# Fitting a minibinder to a helical face of MarR

The surface covered by this binder was a long, largely polar helix, a short turn and the start of the next helix, all belonging to a MarR family protein from Commensalibacter communis. Glutamines and charged side chains lined it, with occasional hydrophobic residues between them.

Target sequence: MNISKEPNEVSELRNNIVALARALKQSARSGDESWSNLMVLGLIERSNGKITPSEIGAALEIRSSNLASLLKNLLQRKLIIRVTDENDKRKILLGITDSGLNLVRTKRQERDLWLQEAMQSLSQEEQTQLFEAGKLIKRIIDSKLEQD

Starting binder sequence: SKEEVKEYNKELEKFEKSLEKLVKKAEEQASKNLLSAKNLLALLEEHAADYEEIVKTSKDPKEVVDYYKKIAKLFKKYGKRLKKRVEKEEAKQ

This is the structural model for those sequences.
Amino acid sequence: MNISKEPNEVSELRNNIVALARALKQSARSGDESWSNLMVLGLIERSNGKITPSEIGAALEIRSSNLASLLKNLLQRKLIIRVTDENDKRKILLGITDSGLNLVRTKRQERDLWLQEAMQSLSQEEQTQLFEAGKLIKRIIDSKLEQD
Amino acid sequence: SKEEVKEYNKELEKFEKSLEKLVKKAEEQASKNLLSAKNLLALLEEHAADYEEIVKTSKDPKEVVDYYKKIAKLFKKYGKRLKKRVEKEEAKQ
């Protein structure tokens, strides 16, 4: 416990980022699609059929046993498909189906509308500052990924 | 089924109330925060287009596709409404 001292600004920023991310995760109305499923589907979509399960696990820091179960579920629901690598037939690549794409789109729309509503309490200047802060967050993430 | 259709209609009513509230607030604040109104308009137009594409590509039952069609119509309705307010404010500024 910090006796008589205010939390430092770095700790406050971390706490607020975590709190906002949690609020975004909880904004889905039905809530029957897990956050992990949506993250995996989104990554597969962005990869345009050029990603392996191993790469997904590394990118999202999901243990292989958990990822295998998750991917099996998505395949059974026909939200993703297996794609053959032309250069290495032993590789299993994953692509998103129209059904998977539709699911990702509807869930992104729900979170976007939530965030837009939440930001309506901010002035125009405050919203601009927040958008610029978002760009800084992306730069931090991109710099970290180059290290690893 | 009749029960599924009733549930979709309830969800559509909730969605419309939420969307109308969001658009109404953007309209009220447009003179002080045109950027926020324009951002919401862009989202409404993108969402309308996305749902129209979902309707074209969906293999879901008719009741679900009809629900998507109605969602798209609501995004269009409130997008057109907000667009008029944004254009009015742009003309002043």

The binder was a helical miniprotein of 93 residues. All mutations were in the binder, and every residue numbered 98 or higher is the target's. The structures, like every gain, loss and neutral effect described here, were computed rather than measured.

## 1. S36N, D50E and Y51W

All three positions lay on the binder's second helix. S36 made a backbone hydrogen bond to target Q116, D50 hydrogen-bonded to Q109, and Y51 rested against T106 and Q109. Together, the mutations were a probable large improvement in predicted binding over the start.

N36 kept the backbone bond and added side-chain bonds to Q116 and Q127. E50 still bonded to Q109 while reaching R105, and W51 lay against N102 and Q109, bonding to the latter. The larger side chains probably reached the polar surface better, though none could be credited alone. All three were carried forward.

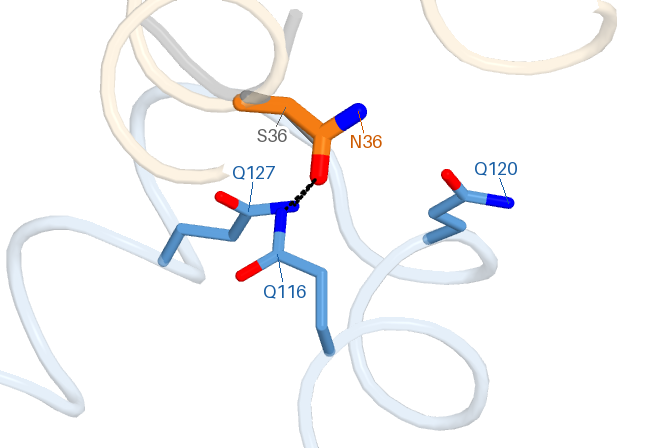
S36N beside target Q116, Q120 and Q127, with the old side chain gray, the new one orange and target residues blue. Each close-up shows one of several predicted models, with close polar atoms joined by dashes; the discussion ignores those that don't recur across predictions.

## 2. K21R

On the binder's first helix, K21 formed a salt bridge with target E117. Predicted binding strength for K21R seemed level with the best design so far.

Arginine preserved the bridge and also leaned against E117. Either positive side chain apparently served, and lysine stayed.

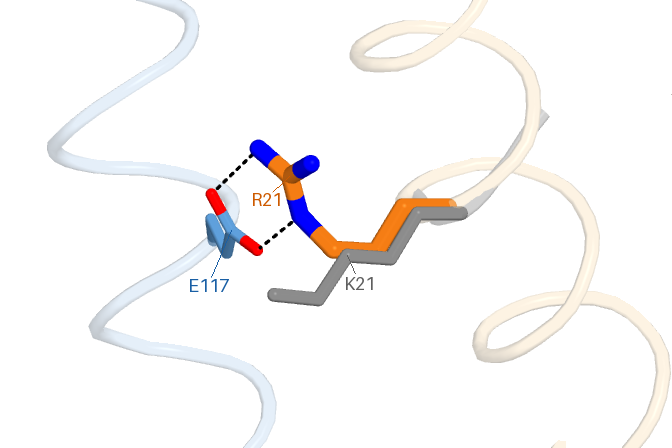
K21R beside target E117.

## 3. L19F

L19, also on the first helix, only grazed target L113. With L19F, the binder was expected to grip about as tightly as the best design so far.

The ring settled against L113, as did binder F15, but binder E11 came near the similarly charged target E110. These effects may have cancelled, and the mutation was not kept.

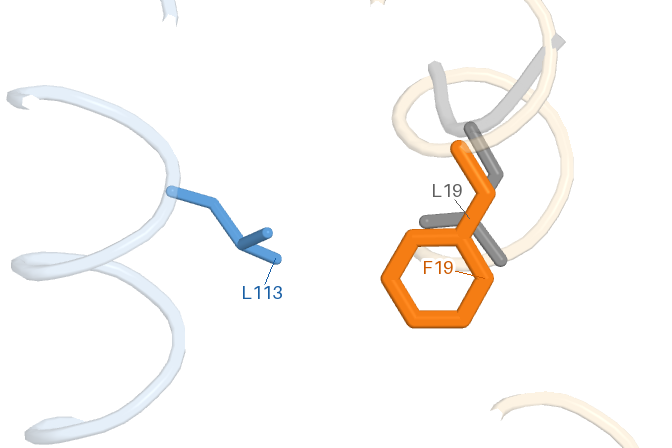
L19F beside target L113.

## 4. N36L

The amide of binder N36 hydrogen-bonded to target Q116 and Q127. N36L decreased predicted affinity relative to the best design so far.

Leucine retained the backbone bond to Q116 and touched Q120 and Q127. It is close to asparagine in size but has no polar tip, so the missing side-chain bonds were the likely cost.

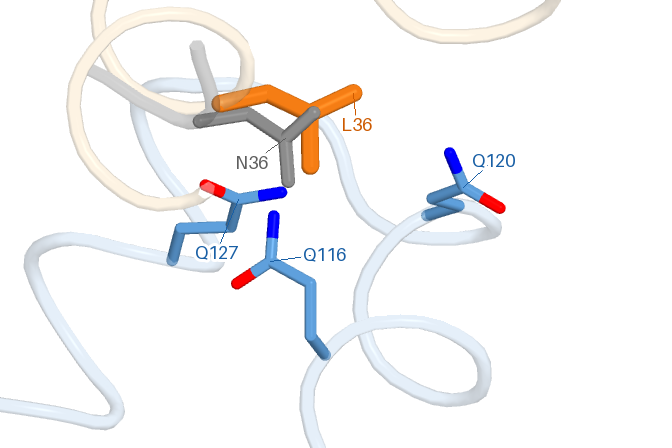
N36L among target Q116, Q120 and Q127.

## 5. N36V and K59Y

This mutant altered the same glutamine-bridging N36, along with loop residue K59, which made a backbone hydrogen bond to target D98. The computed consequence for complex formation was a large loss against the best design so far.

Like leucine, V36 touched Q120 and Q127 without side-chain bonds, while Y59 scarcely reached D98. Polar contacts had gone at both ends of the interface, and either loss could have contributed.

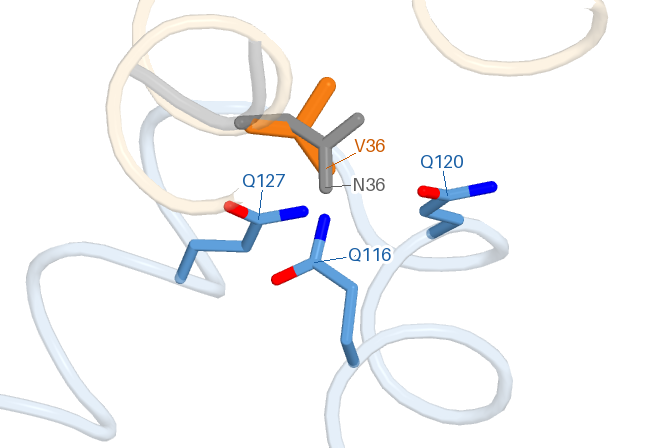
N36V among target Q116, Q120 and Q127.

## 6. N33D, L35A and E50D

Binder loop residue N33 bonded to the backbone of target L122 and touched Q124. L35 nestled among Q124, Q127, T128 and F131, while E50 engaged R105 and Q109. When these mutations entered the best design so far, predicted binding declined sharply.

The binder could not be placed reliably, leaving no new contacts to interpret. A new charge near the target's turn and the shortened side chains were all plausible causes.

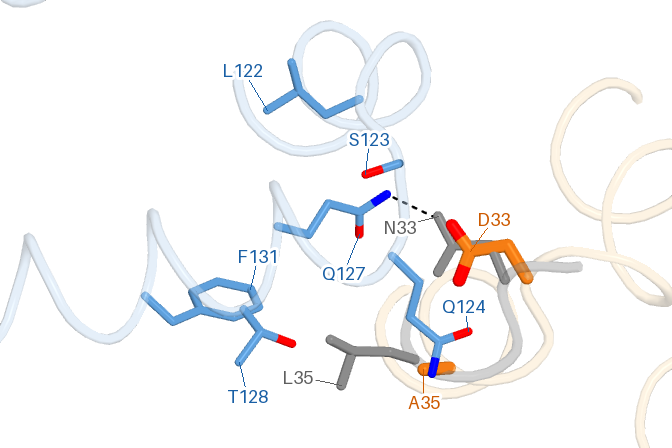
N33D and L35A with target L122, S123, Q124, Q127, T128 and F131.

## 7. K21Y and L22V

Binder K21 paired with target E117, and its neighbor L22 lay across L113, Q116 and E117. The double mutation was a probable severe impairment of modelled binding compared with the best design so far.

Y21 touched E117 without a salt bridge, and V22 reached only E117. Binder K25 also lost contact with Q120. The missing charge and valine's shorter reach may both have loosened the first helix's hold.

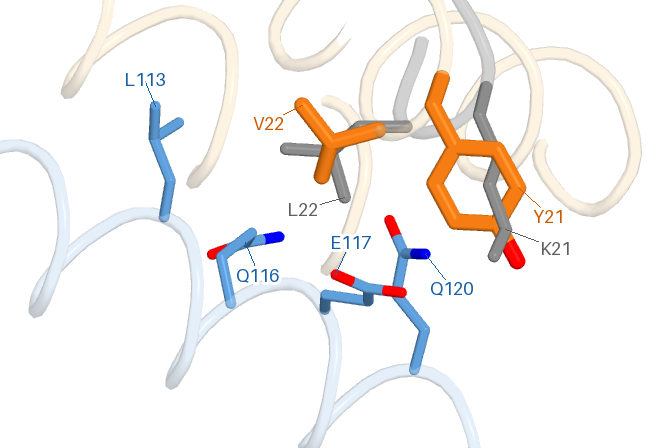
L22V and K21Y with target L113, Q116, E117 and Q120.

## 8. Q29H and L43D

Q29, on the binder's first helix, brushed target Q120, while L43 on the second sat against D112 and Q116. Computed binding strength for this mutant seemed far lower than for the best design so far.

No dependable arrangement of the complex emerged. An aspartate facing target D112 would probably be repelled, although a contribution from Q29H could not be excluded.

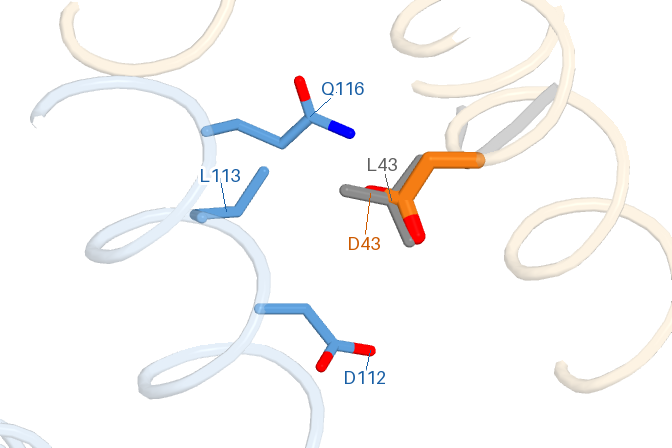
L43D with target D112, L113 and Q116.

## 9. L35A

Near the start of the second helix, binder L35 contacted target Q124, Q127, T128 and F131. With L35A alone, the binder was predicted to grip much more loosely than the best design so far.

Alanine touched only Q124, and the backbone bonds from binder positions 34 and 35 to that glutamine disappeared. Leucine's bulk probably helped seat this end of the helix where its backbone could bond.

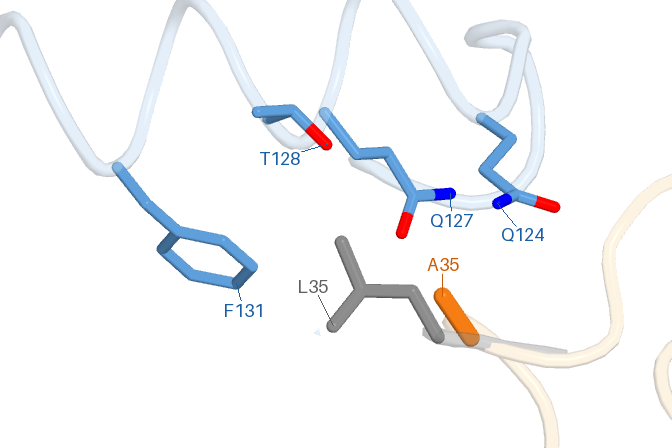
L35A with target Q124, Q127, T128 and F131.

## 10. E11K, K21E and N33Q

Binder E11, on the first helix, had no lasting target contact, whereas K21 paired with E117 and N33 engaged the turn at L122 and Q124. These mutations greatly decreased predicted affinity relative to the best design so far.

Neither K11 nor E21 found a steady partner. Q33 bonded to Q127 instead of the turn, and binder L35 lost T128 and F131. Charge reversal opposite E117 and an overlong amide at 33 were both reasonable suspects.

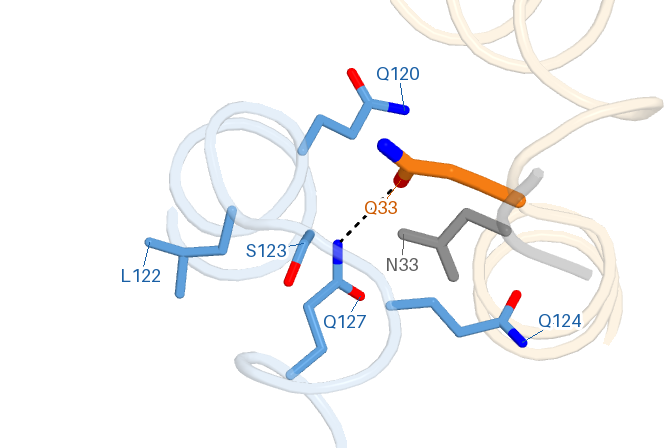
N33Q with target Q120, L122, S123, Q124 and Q127.

## 11. L35S and N36K

Binder L35 covered the target patch from Q124 to F131, and N36 linked Q116 with Q127. For complex formation, changing both meant a large predicted loss against the best design so far.

The mutant's position on the target was too uncertain to read. Presumably serine lacked leucine's nonpolar bulk, while the long, charged lysine could not reproduce the amide's bonding.

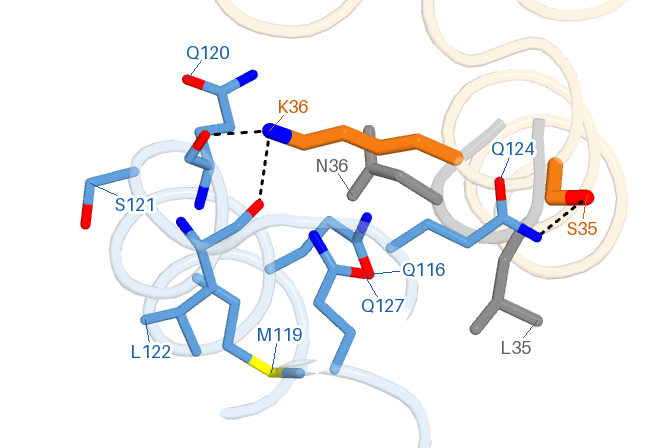
N36K and L35S with target Q116, M119, Q120, S121, L122, Q124 and Q127.

## 12. I54M and F75Y

I54, on the binder's second helix, touched target N102 and R105, and F75 on the third rested against Q109. When both mutations were introduced into the best design so far, predicted binding improved.

M54 lay against L101 and N102, and Y75 added a hydrogen bond to Q109 while keeping the ring contact. Elsewhere, binder H47 gained L113 and L35 lost F131. Methionine's reach to a hydrophobic partner, the new hydroxyl, or both could explain the gain. Both mutations were carried forward.

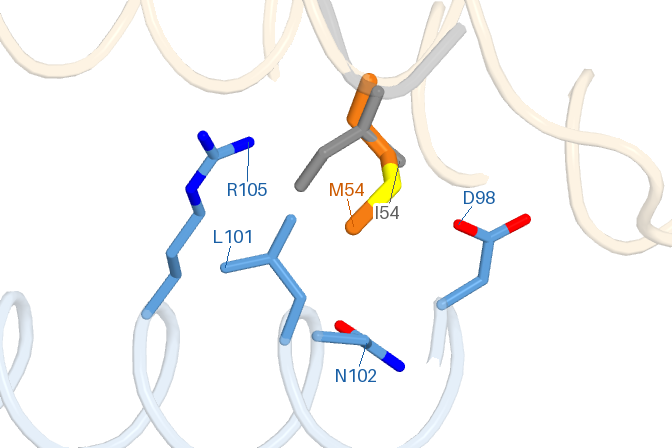
I54M with target D98, L101, N102 and R105.

## 13. L35I and Y75F

Binder L35 now touched target Q124 and made a backbone bond to it, while Y75 bonded to Q109. The pair of mutations was a probable impairment of computed binding relative to the best design so far.

I35 preserved leucine's contacts, but F75 lost the bond to Q109, as did binder E50. That suggested the hydroxyl supported a polar network, though isoleucine's different branching might also have mattered.

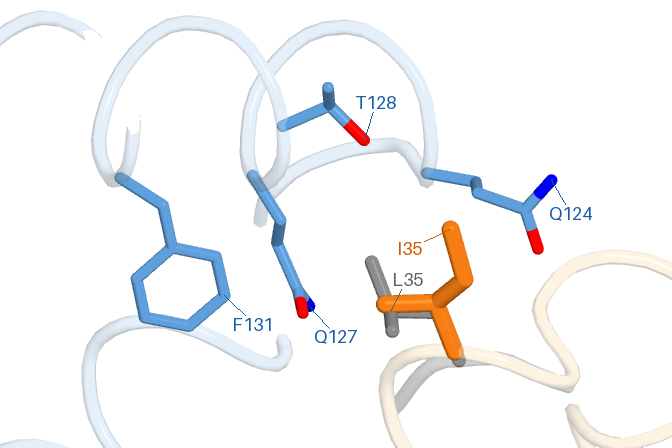
L35I with target Q124, Q127, T128 and F131.

## 14. N36L

With M54 and Y75 in place, binder N36 still bridged target Q116 and Q127. Predicted binding strength for N36L seemed lower than for the best design so far.

Leucine again touched Q120 and Q127 and gave up the side-chain bonds. The same result in a second background strengthened the case for an amide here.

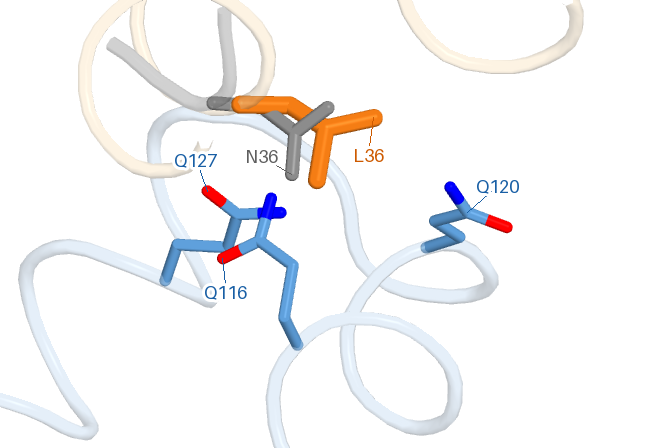
N36L beside target Q116, Q120 and Q127.

## 15. K21I, K25R and N36L

On the binder's first helix, K21 paired with target E117 and K25 lay against Q120, while N36 on the second bonded to Q116 and Q127. With all three mutated, the binder was expected to grip far more loosely than the best design so far.

I21 had no stable contact, R25 took over the salt bridge, and L36 hydrogen-bonded only through its backbone. Binder Q29 also lost its bond to the Q120 backbone. The drop exceeded that for N36L alone, suggesting that the relocated bridge was an imperfect substitute.

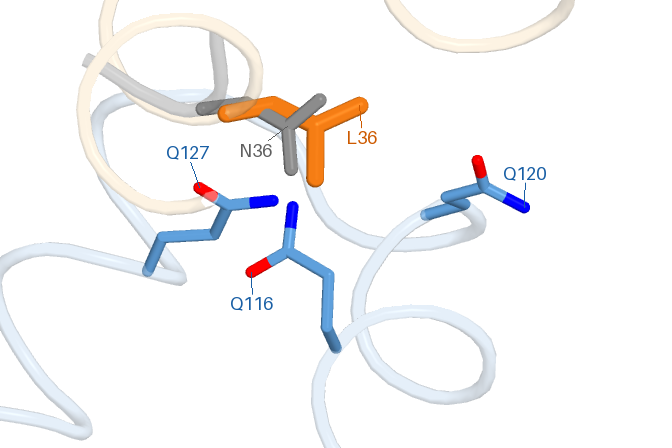
N36L with target Q116, Q120 and Q127.

## 16. F15L

F15, on the binder's first helix, made only glancing contact with target L113. F15L increased predicted affinity over the best design so far.

Leucine likewise just skimmed L113. Binder K21 settled against E117, and E11 approached the like charge of E110. These contacts did not clearly explain the gain. L15 was carried forward.

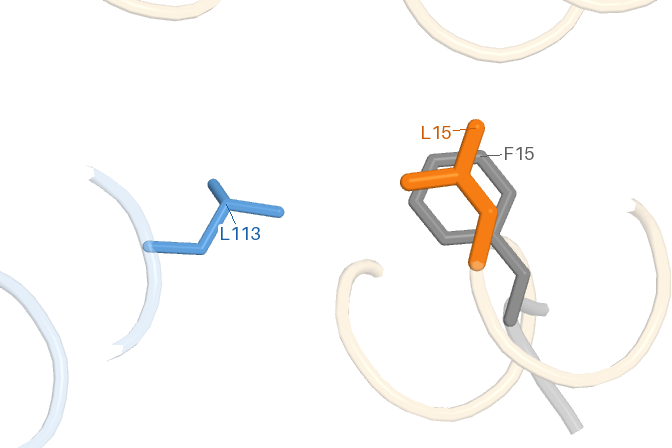
F15L beside target L113.

## 17. W51Y

Binder W51 spanned target N102, R105 and Q109, hydrogen-bonding to Q109. Restoring tyrosine brought a predicted loss in complex formation against the best design so far.

Y51 bonded to T106 instead and, of its former partners, touched only Q109. A new salt bridge from binder E50 to R105 did not make up the difference. This single mutation supported tryptophan's own contribution, probably through its broad ring and indole NH.

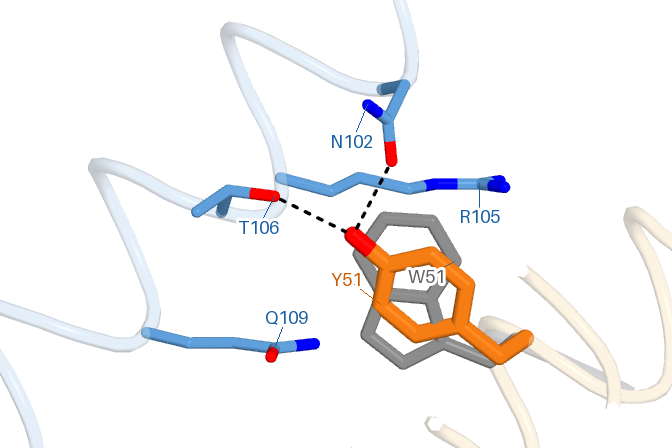
W51Y with target N102, R105, T106 and Q109.

## 18. N36E, H47F and W51K

Along the binder's second helix, N36 bonded to target Q116 and Q127, H47 touched Q109 and L113 and bonded to D112, and W51 covered N102, R105 and Q109. When these mutations were made in the best design so far, modelled binding declined steeply.

The E36 side chain turned to Q120, F47 kept its neighbors but lost the D112 bond, and K51 bonded to N102 and T106. The new polar contacts apparently could not replace the old network and the indole's surface, though the blame could not be apportioned.

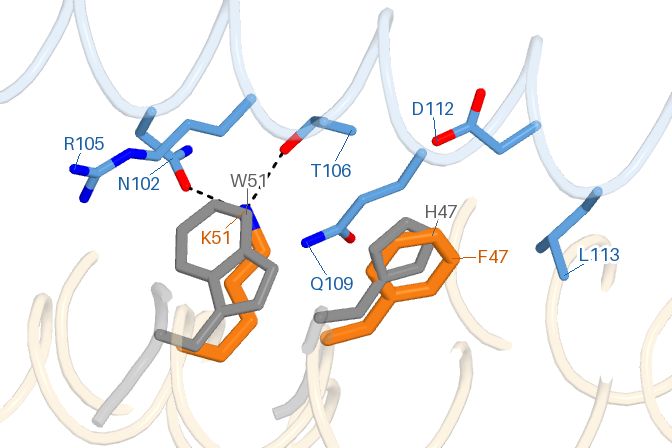
W51K and H47F with target N102, R105, T106, Q109, D112 and L113.

## The best design and what the target favors

Mutant 16 was the best overall. It carried F15L, S36N, D50E, Y51W, I54M and F75Y, and was predicted to bind far better than the start, with a confidently modelled interface.

Final binder sequence: SKEEVKEYNKELEKLEKSLEKLVKKAEEQASKNLLNAKNLLALLEEHAAEWEEMVKTSKDPKEVVDYYKKIAKLYKKYGKRLKKRVEKEEAKQ

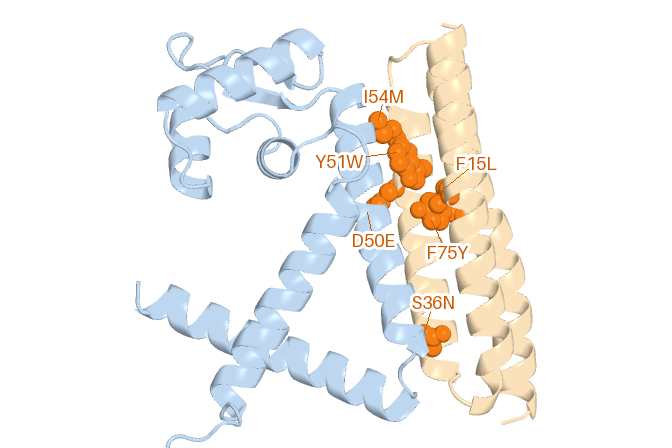
The whole final complex, with the target pale blue, the binder pale orange and side chains that differ from the start as orange spheres.

The predictions favored a binder whose second helix carried most of the interface. At one end, they preferred leucine at 35 against target Q124 and T128, and asparagine at 36 between Q116 and Q127. Toward the other, they preferred tryptophan at 51 across N102, R105 and Q109. Single mutations supported each of these, as well as leucine over phenylalanine at 15, whose advantage remained unexplained.

Evidence from combined mutations was less specific. It favored hydrogen-bonding partners for target Q109 at binder E50 and Y75, a flexible nonpolar M54 near L101, and L43 and H47 against D112. It also favored a short amide at 33, leucine at 22, and a positive charge at 21 facing target E117, where lysine and arginine did about equally well.

The predictions argued against shrinking binder L35, making position 36 hydrophobic or giving up the indole at 51, and more tentatively against placing acids opposite target D112 or E117. Extra aromatic bulk near target L113 brought no predicted benefit.